The target is a DnaA N-terminal domain-containing protein from Bacteroidota.

Target sequence: MTALTVWNNCLSFVKDNIQLQAYKTWFEPIIPIKLQDNILSVQVPSKFFYEWLEEHYVKLLKVALTKELGKDAKLVYIIKMENNYGK

Starting antibody Fv, with heavy (HC) and light (LC) chains each numbered sequentially: VH: DVKLVESGGGLVKLGGSLKLSCAASGFTFLAYEMSWVRQTPEKRLELVAVIQVYDGDTYYPDTVKGRFTISRDNAQNTLYLQMSSLKSEDTALYYCARDLRGIFGAFAYWGQGTTLTVSS VL: DVVMTQTPLSLPVSLGDQASISCRSSQSLVYAPDYIYLHWYLQKPGQSPKLLIYKASKRASGVPDRFSGSGSGTDFTLKISRVEAEDLGVYFCSQDLYLPPTFGGGTKLEIK

Co-folded model of the target and the binder:
Amino acid sequence: MTALTVWNNCLSFVKDNIQLQAYKTWFEPIIPIKLQDNILSVQVPSKFFYEWLEEHYVKLLKVALTKELGKDAKLVYIIKMENNYGK
Amino acid sequence: DVKLVESGGGLVKLGGSLKLSCAASGFTFLAYEMSWVRQTPEKRLELVAVIQVYDGDTYYPDTVKGRFTISRDNAQNTLYLQMSSLKSEDTALYYCARDLRGIFGAFAYWGQGTTLTVSS
Amino acid sequence: DVVMTQTPLSLPVSLGDQASISCRSSQSLVYAPDYIYLHWYLQKPGQSPKLLIYKASKRASGVPDRFSGSGSGTDFTLKISRVEAEDLGVYFCSQDLYLPPTFGGGTKLEIK
């Protein structure tokens, strides 16, 4: 399975479990990067996005990821290192 | 228990090179942004380098850009700093540091540091 | 780079006194309500820095409630309600909203 396929399956689960505006705001900007050794890497727009996801959506994302990759799967966030927050 | 142990410091001549290591344990190393922070003899703290999670990007302030290279070996849970073209201003105690919540940027864990002295 | 300015440079106190340390940043450290990227560290003599307060006002694990942080925008304060001998050392503020993360010059808390 590819990173894109796994992430799209996770998003289908997430979309069914939150309000549409929250989905568009917090999940649509996320870009799947790599799946290796049961670790899914995704890129987020800023340090703020990462902190918001960890604060509000970590349990939901863990459920979604476990359904796709099993209980030992891990989600890792990559922040774009440009003229953004924490550049 | 999070533990960070730096090593590889020493006395080096101007223009020389040295590689620092940081052995990490007690956490899932690849999932955390890692940093090198130095403390000058004047006790000022300065970021030296940052490496993102897993295979992420690196960042260097202009003072060391082009001379220092941060790298990580996620299989060995080890962080590195390769330093070259050393200047007297690089004399400092070098710390390995980890953020409180991965990429959060509040350095919650620090090693004991390893000393670099650059002499003429 | 964001400049972090601490005052005073040295703060002599008696045990049991209240202490107050100021930190000012050259740019706002507020990204959004409750998302303030200002942190405080204590470095005791001969030790590594230790995270004390994060996000301006949140105490790190194991930090006594006599430590409190406040402020917003560009002006921040660390207060110690009753100084104990174990509180002696150098206090640093820092920001990590902008790259590079930067630190204040330090405030030495010492017994007079």

All structures and binding effects here are computed predictions that experiments would have to confirm.

## Step 1: HC p.Phe104Tyr

HC Phe104, in CDR-H3, rests against Glu51 on a target helix. The calculation is indifferent to its replacement by tyrosine, so the starting design remains the template, the best so far. Tyr104 trades that contact for a backbone hydrogen bond with target Lys47, and the added hydroxyl seems merely tolerated.

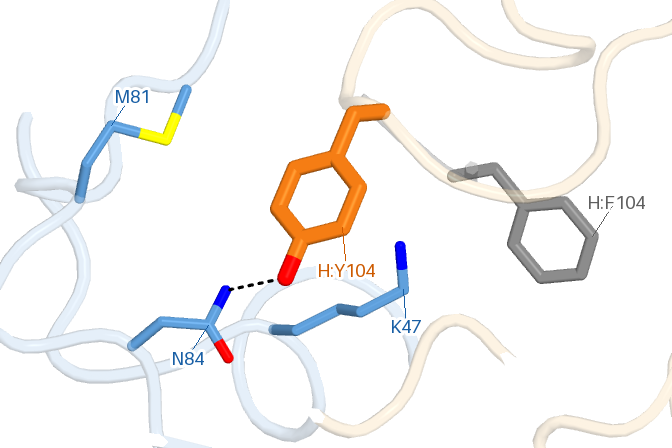
HC p.Phe104Tyr near target Lys47, Met81 and Asn84, with the old side chain gray, the new one orange and target residues blue. Dashes in these pictures mark polar contacts in a single prediction; only those that persist from model to model count as bonds in the text.

## Step 2: HC p.Tyr54Lys

In CDR-H2, HC Tyr54 touches target Lys34 and hydrogen-bonds to Gln36. Lysine here is neither favored nor disfavored, and the template stands. The new residue finds no lasting partner, which suggests that the tyrosine's contacts contribute little.

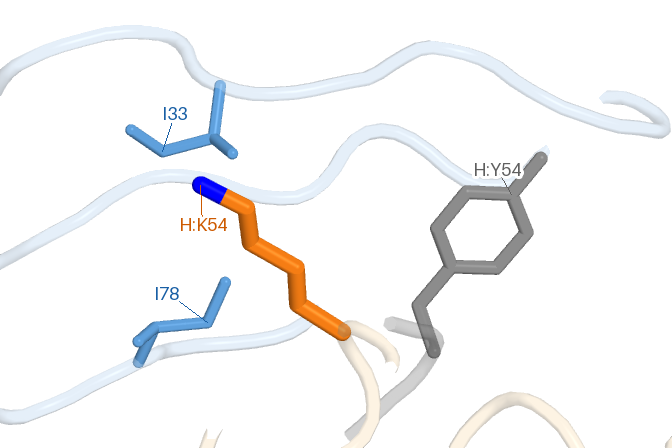
HC p.Tyr54Lys with target Ile33 and Ile78.

## Step 3: HC p.Ile103Leu

HC Ile103, in CDR-H3, lies against target Tyr50, Tyr77 and Ile79. Changing it to leucine is neutral in the calculation, and isoleucine stays. Leucine reaches the same residues, although HC Asp57 loses target Met81. The side chain's branching apparently matters little.

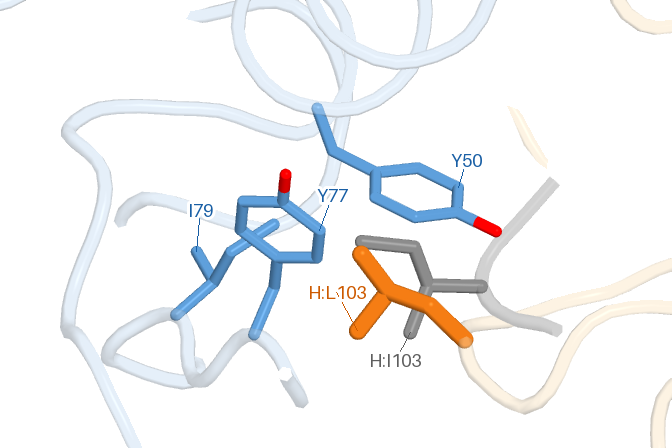
HC p.Ile103Leu with target Tyr50, Tyr77 and Ile79.

## Step 4: LC p.Leu97Arg

LC Leu97, in CDR-L3, leans on Tyr85 in a target loop. With arginine, the calculation shows no clear preference, so the template is unchanged. Arg97 hydrogen-bonds to Tyr85 backbone to backbone, an interaction that needs no particular side chain.

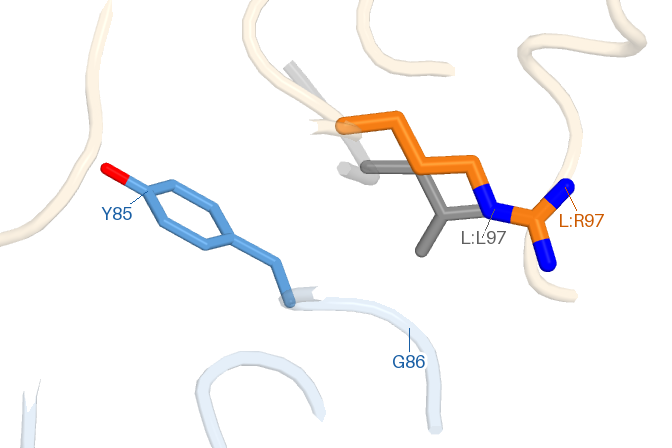
LC p.Leu97Arg with target Tyr85 and Gly86.

## Step 5: LC p.Leu99His

Further along CDR-L3, LC Leu99 contacts target Met81. Histidine is disfavored by the calculation and is dropped. The complex cannot be modelled reliably, so its contacts are unknown. Possibly a polar ring suits the greasy methionine less well than leucine does.

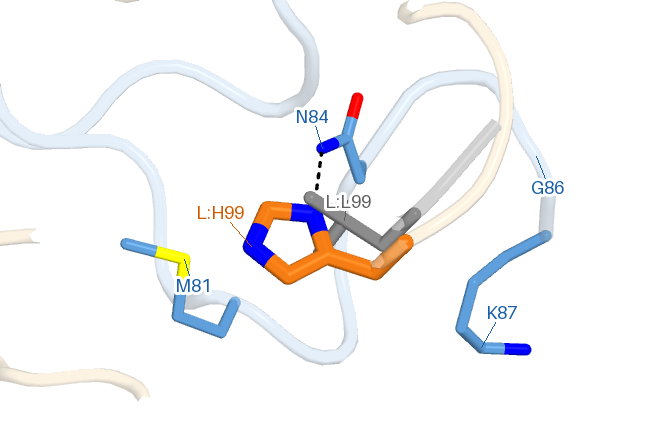
LC p.Leu99His with target Met81, Asn84, Gly86 and Lys87.

## Step 6: HC p.Glu33Leu

HC Glu33, in CDR-H1, has no stable partner on the target. The calculation strongly favors leucine, and this design becomes the template.

Leu33 only grazes target Met81, but the surrounding contacts rearrange. HC Gln52 moves from Met81 to target Ile78, and HC Asp57 also leaves Met81. HC Ile103 now touches target Lys47, with which HC Phe104 gains a backbone hydrogen bond. The likely benefit is the removal of an unpaired charge beside a hydrophobic surface, where shedding its water is costly.

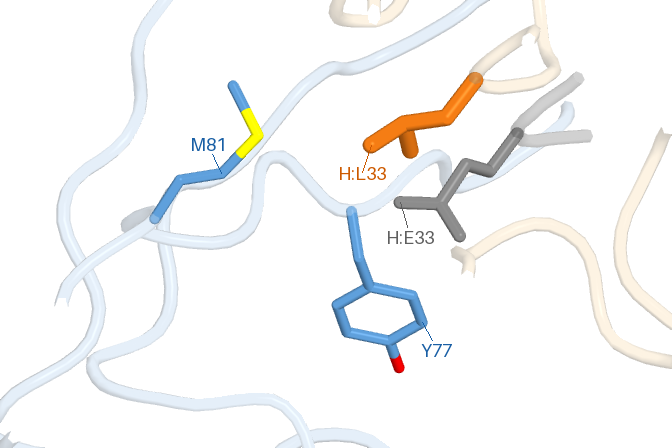
HC p.Glu33Leu with target Tyr77 and Met81.

## Step 7: HC p.Tyr54Leu and HC p.Leu100Tyr

In this template HC Tyr54 touches target Lys34, while HC Leu100, in CDR-H3, makes no persistent contact. The paired replacement is favored by the calculation, and both changes are carried forward.

Leu54 settles against Val76 on a target strand, Tyr100 hydrogen-bonds to target Glu51, and HC Phe104 gains packing with Lys47. A hydrophobic match and a donor for the carboxylate are both plausible benefits, but neither replacement is tested alone.

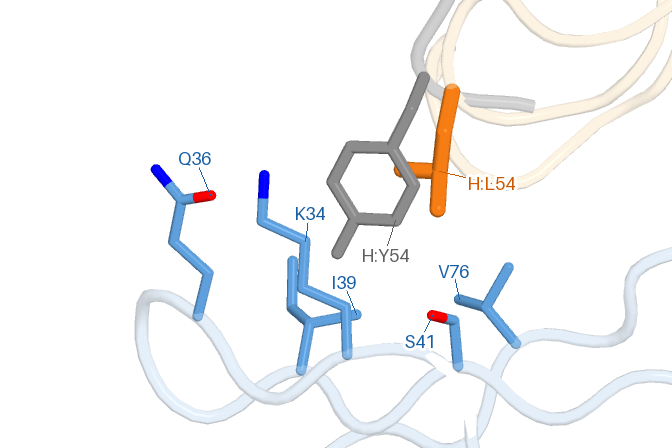
HC p.Tyr54Leu with target Lys34, Gln36, Ile39, Ser41 and Val76.

## Step 8: LC p.Tyr98His

LC Tyr98, in CDR-L3, just brushes target Asn83 and Lys87. Histidine is strongly disfavored, so tyrosine is kept. His98 has no regular partner, the binding pose shifts, and HC Ile103 loses target Lys47, Tyr50 and Ile79. The tyrosine's faint contacts do not explain so large an effect; it may instead support the arrangement of the binding loops.

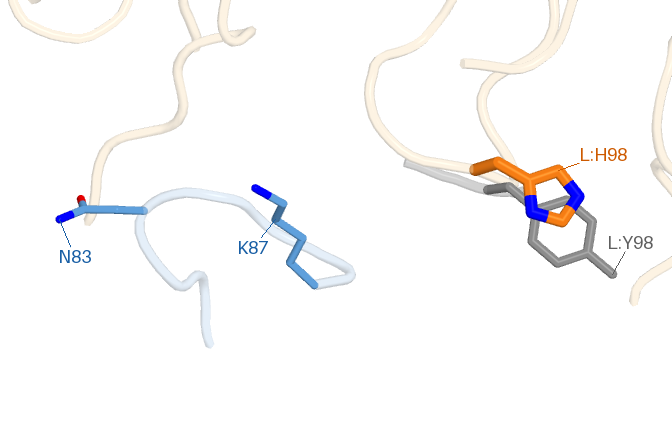
LC p.Tyr98His with target Asn83 and Lys87.

## Step 9: HC p.Phe104Trp

HC Phe104 now sits against target Lys47 and Met81 and has a backbone hydrogen bond with Lys47. The calculation strongly disfavors tryptophan, and the template holds.

Trp104 keeps its Lys47 interactions but loses Met81. HC Arg101 loses its backbone hydrogen bond with target Tyr50, and HC Ile103 parts from Lys47 and Tyr50. Since tyrosine is tolerated in step 1, the broader double ring is probably what unsettles CDR-H3.

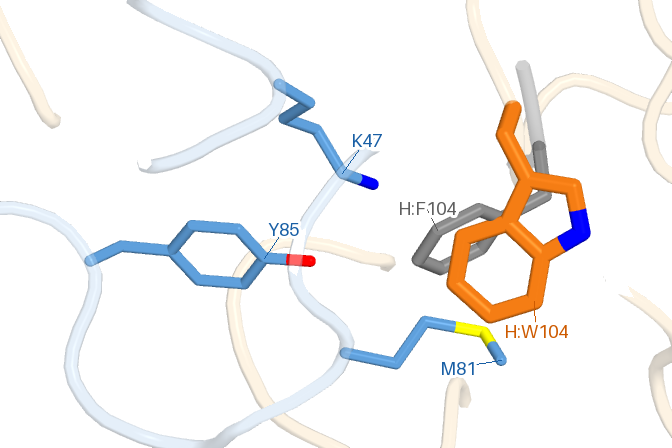
HC p.Phe104Trp with target Lys47, Met81 and Tyr85.

## Step 10: LC p.Tyr35Arg

LC Tyr35, in CDR-L1, nestles against target Phe48 and Trp52 and hydrogen-bonds to Glu55. Arginine is disfavored by the calculation and is not retained. It keeps Phe48 and forms salt bridges with target Glu51 and Glu55, but gives up Trp52. Charge pairs, which compete with water, apparently do not repay the lost aromatic packing.

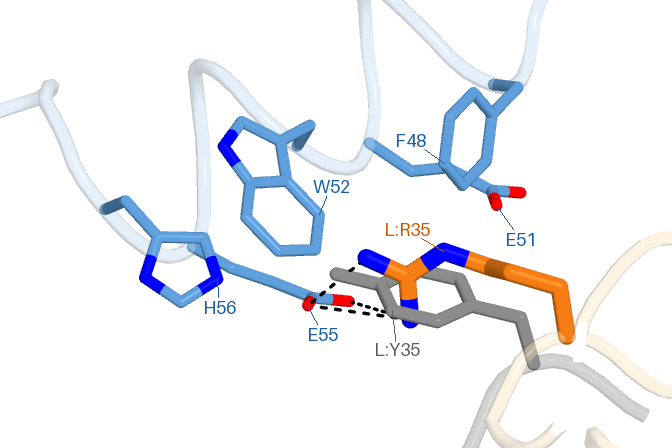
LC p.Tyr35Arg with target Phe48, Glu51, Trp52, Glu55 and His56.

## Step 11: HC p.Ile103Asn

HC Ile103 at this point contacts target Lys47, Tyr50, Glu51 and Ile79. Asparagine is favored by the calculation and enters the template.

Asn103 stays against Lys47 and Tyr50 while hydrogen-bonding to Glu51 and the Lys47 backbone. It releases Ile79, which HC Leu33 picks up. The amide likely satisfies polar groups on the helix that neither isoleucine nor leucine can.

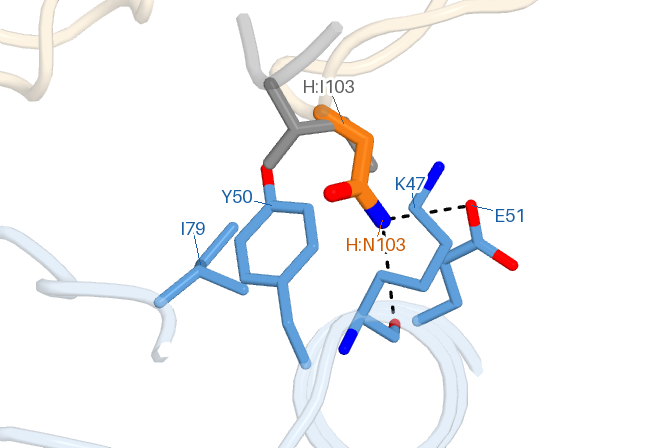
HC p.Ile103Asn with target Lys47, Tyr50, Glu51 and Ile79.

## Step 12: HC p.Phe104Trp

With HC Asn103 beside it, HC Phe104 still engages target Lys47 and Met81. Tryptophan in this setting is strongly disfavored, and phenylalanine remains.

Trp104 preserves those interactions and adds target Ile79, while LC Tyr35 gains packing with Glu55. However, HC Leu33 loses Ile79. Again the larger ring seems to crowd its neighbors, so added contacts need not mean tighter predicted binding.

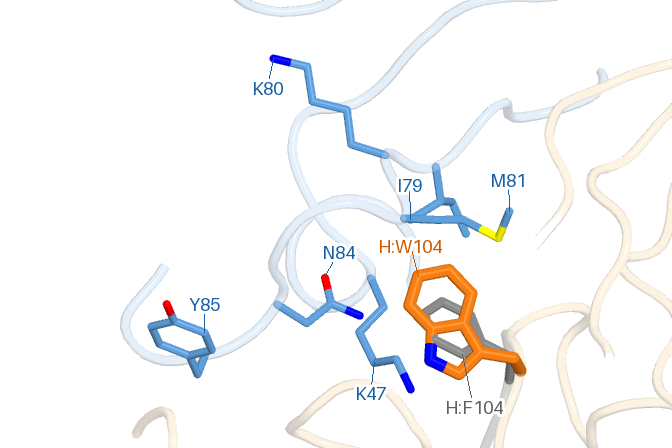
HC p.Phe104Trp with target Lys47, Ile79, Met81 and Tyr85.

## Step 13: HC p.Asn103Leu and LC p.Leu99Tyr

HC Asn103 hydrogen-bonds to target Lys47 and Glu51 and touches Tyr50. LC Leu99 lies along target Met81 and Glu82, with a backbone hydrogen bond to Asn83. The calculation strongly disfavors replacing the pair, so neither change is kept.

Leu103 disengages, Tyr99 retains only Met81, and HC Phe104 loses Met81. Removing the amide and enlarging residue 99 may both hurt, but their shares cannot be separated.

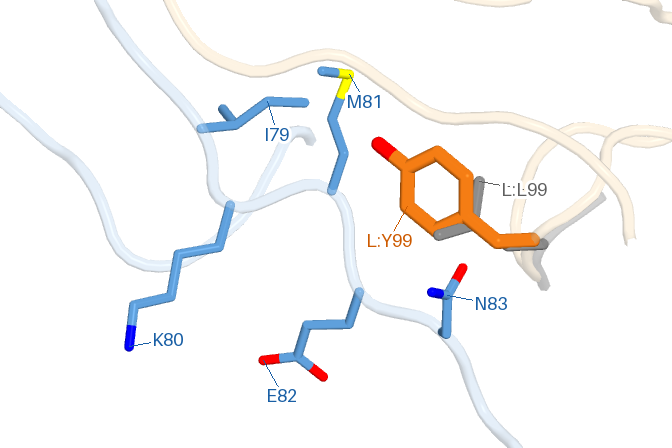
LC p.Leu99Tyr with target Ile79, Met81, Glu82 and Asn83.

## Step 14: HC p.Gln52Val and LC p.Tyr37Leu

HC Gln52, in CDR-H2, touches target Ile78 and hydrogen-bonds to the Ile79 backbone. LC Tyr37, in CDR-L1, contacts target Lys47 and Glu51 and hydrogen-bonds to the latter. Together the replacements are strongly disfavored, leaving the template as it is.

No trustworthy binding arrangement emerges. Neither new side chain can hydrogen-bond, a plausible cause, though either replacement could be responsible.

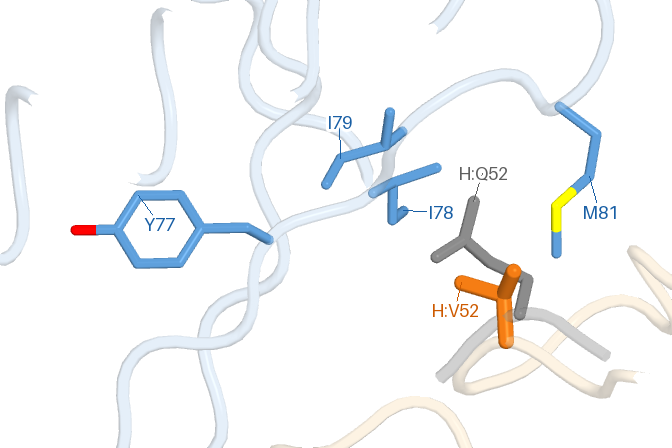
HC p.Gln52Val with target Tyr77, Ile78, Ile79 and Met81.

## Step 15: HC p.Gly102Ser and HC p.Phe104Leu

Within CDR-H3, HC Gly102 skims target Tyr50 and Ile79, while HC Phe104 meets Lys47 and Met81. This combination is strongly disfavored by the calculation and is discarded.

Ser102 only brushes Tyr50, Leu104 has no sustained contact, and LC Leu99 loses target Glu82. Leucine may underfill the ring's space, or serine may restrict a loop that needs glycine's flexibility; this step cannot distinguish the two.

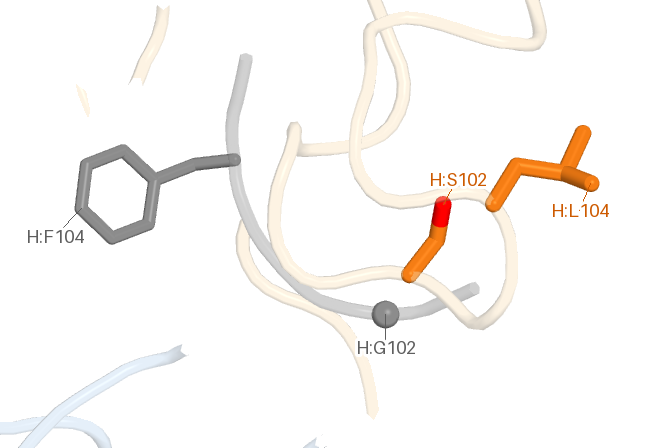
HC p.Gly102Ser and HC p.Phe104Leu, with no target residue close enough to be drawn.

## The final design and what the target wants

The best design is the template from step 11, carrying HC p.Glu33Leu, p.Tyr54Leu, p.Leu100Tyr and p.Ile103Asn. The calculation strongly favors it over the start, and its interface is predicted with confidence.

Final sequence: VH: DVKLVESGGGLVKLGGSLKLSCAASGFTFLAYLMSWVRQTPEKRLELVAVIQVLDGDTYYPDTVKGRFTISRDNAQNTLYLQMSSLKSEDTALYYCARDYRGNFGAFAYWGQGTTLTVSS VL: DVVMTQTPLSLPVSLGDQASISCRSSQSLVYAPDYIYLHWYLQKPGQSPKLLIYKASKRASGVPDRFSGSGSGTDFTLKISRVEAEDLGVYFCSQDLYLPPTFGGGTKLEIK

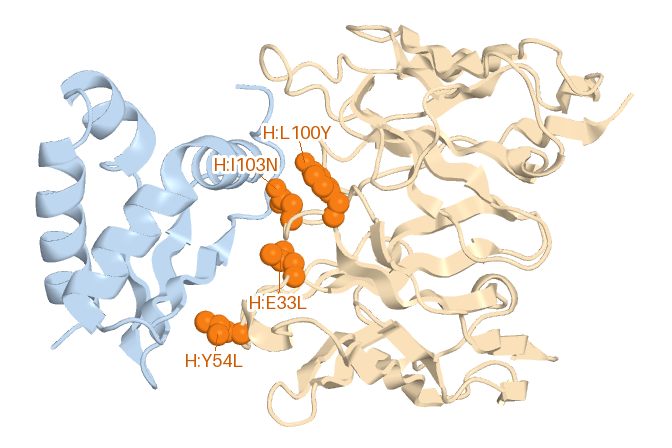
The final complex, with the target pale blue, the binder pale orange and side chains that differ from the start as orange spheres.

On the target's strands and adjoining loop, the predictions favor hydrophobic partners: HC Leu33 at Ile79, HC Val53 at Val76 and Ile78, and LC Leu99 at Met81. HC Gln52 adds a hydrogen bond to the strand's backbone. HC Leu54 also meets Val76, but its benefit is seen only together with HC Tyr100, whose bond to Glu51 is not evident in the final model.

On the helical face, they favor polar and aromatic partners. Target Lys47 and Glu51 take hydrogen bonds from HC Asn103, with LC Tyr37 also bonding to Glu51. LC Asp96 forms a salt bridge with Lys47, and LC Lys55 with Glu51. LC Tyr35 covers target Phe48 and Trp52, and a single aromatic ring at HC 104 spans Lys47 and Met81.

The predictions argue against glutamate at HC 33, tryptophan at HC 104, arginine at LC 35 and histidine at LC 98 or 99. On the weaker evidence of paired replacements, they also favor leaving HC Gln52, HC Gly102 and LC Tyr37 in place.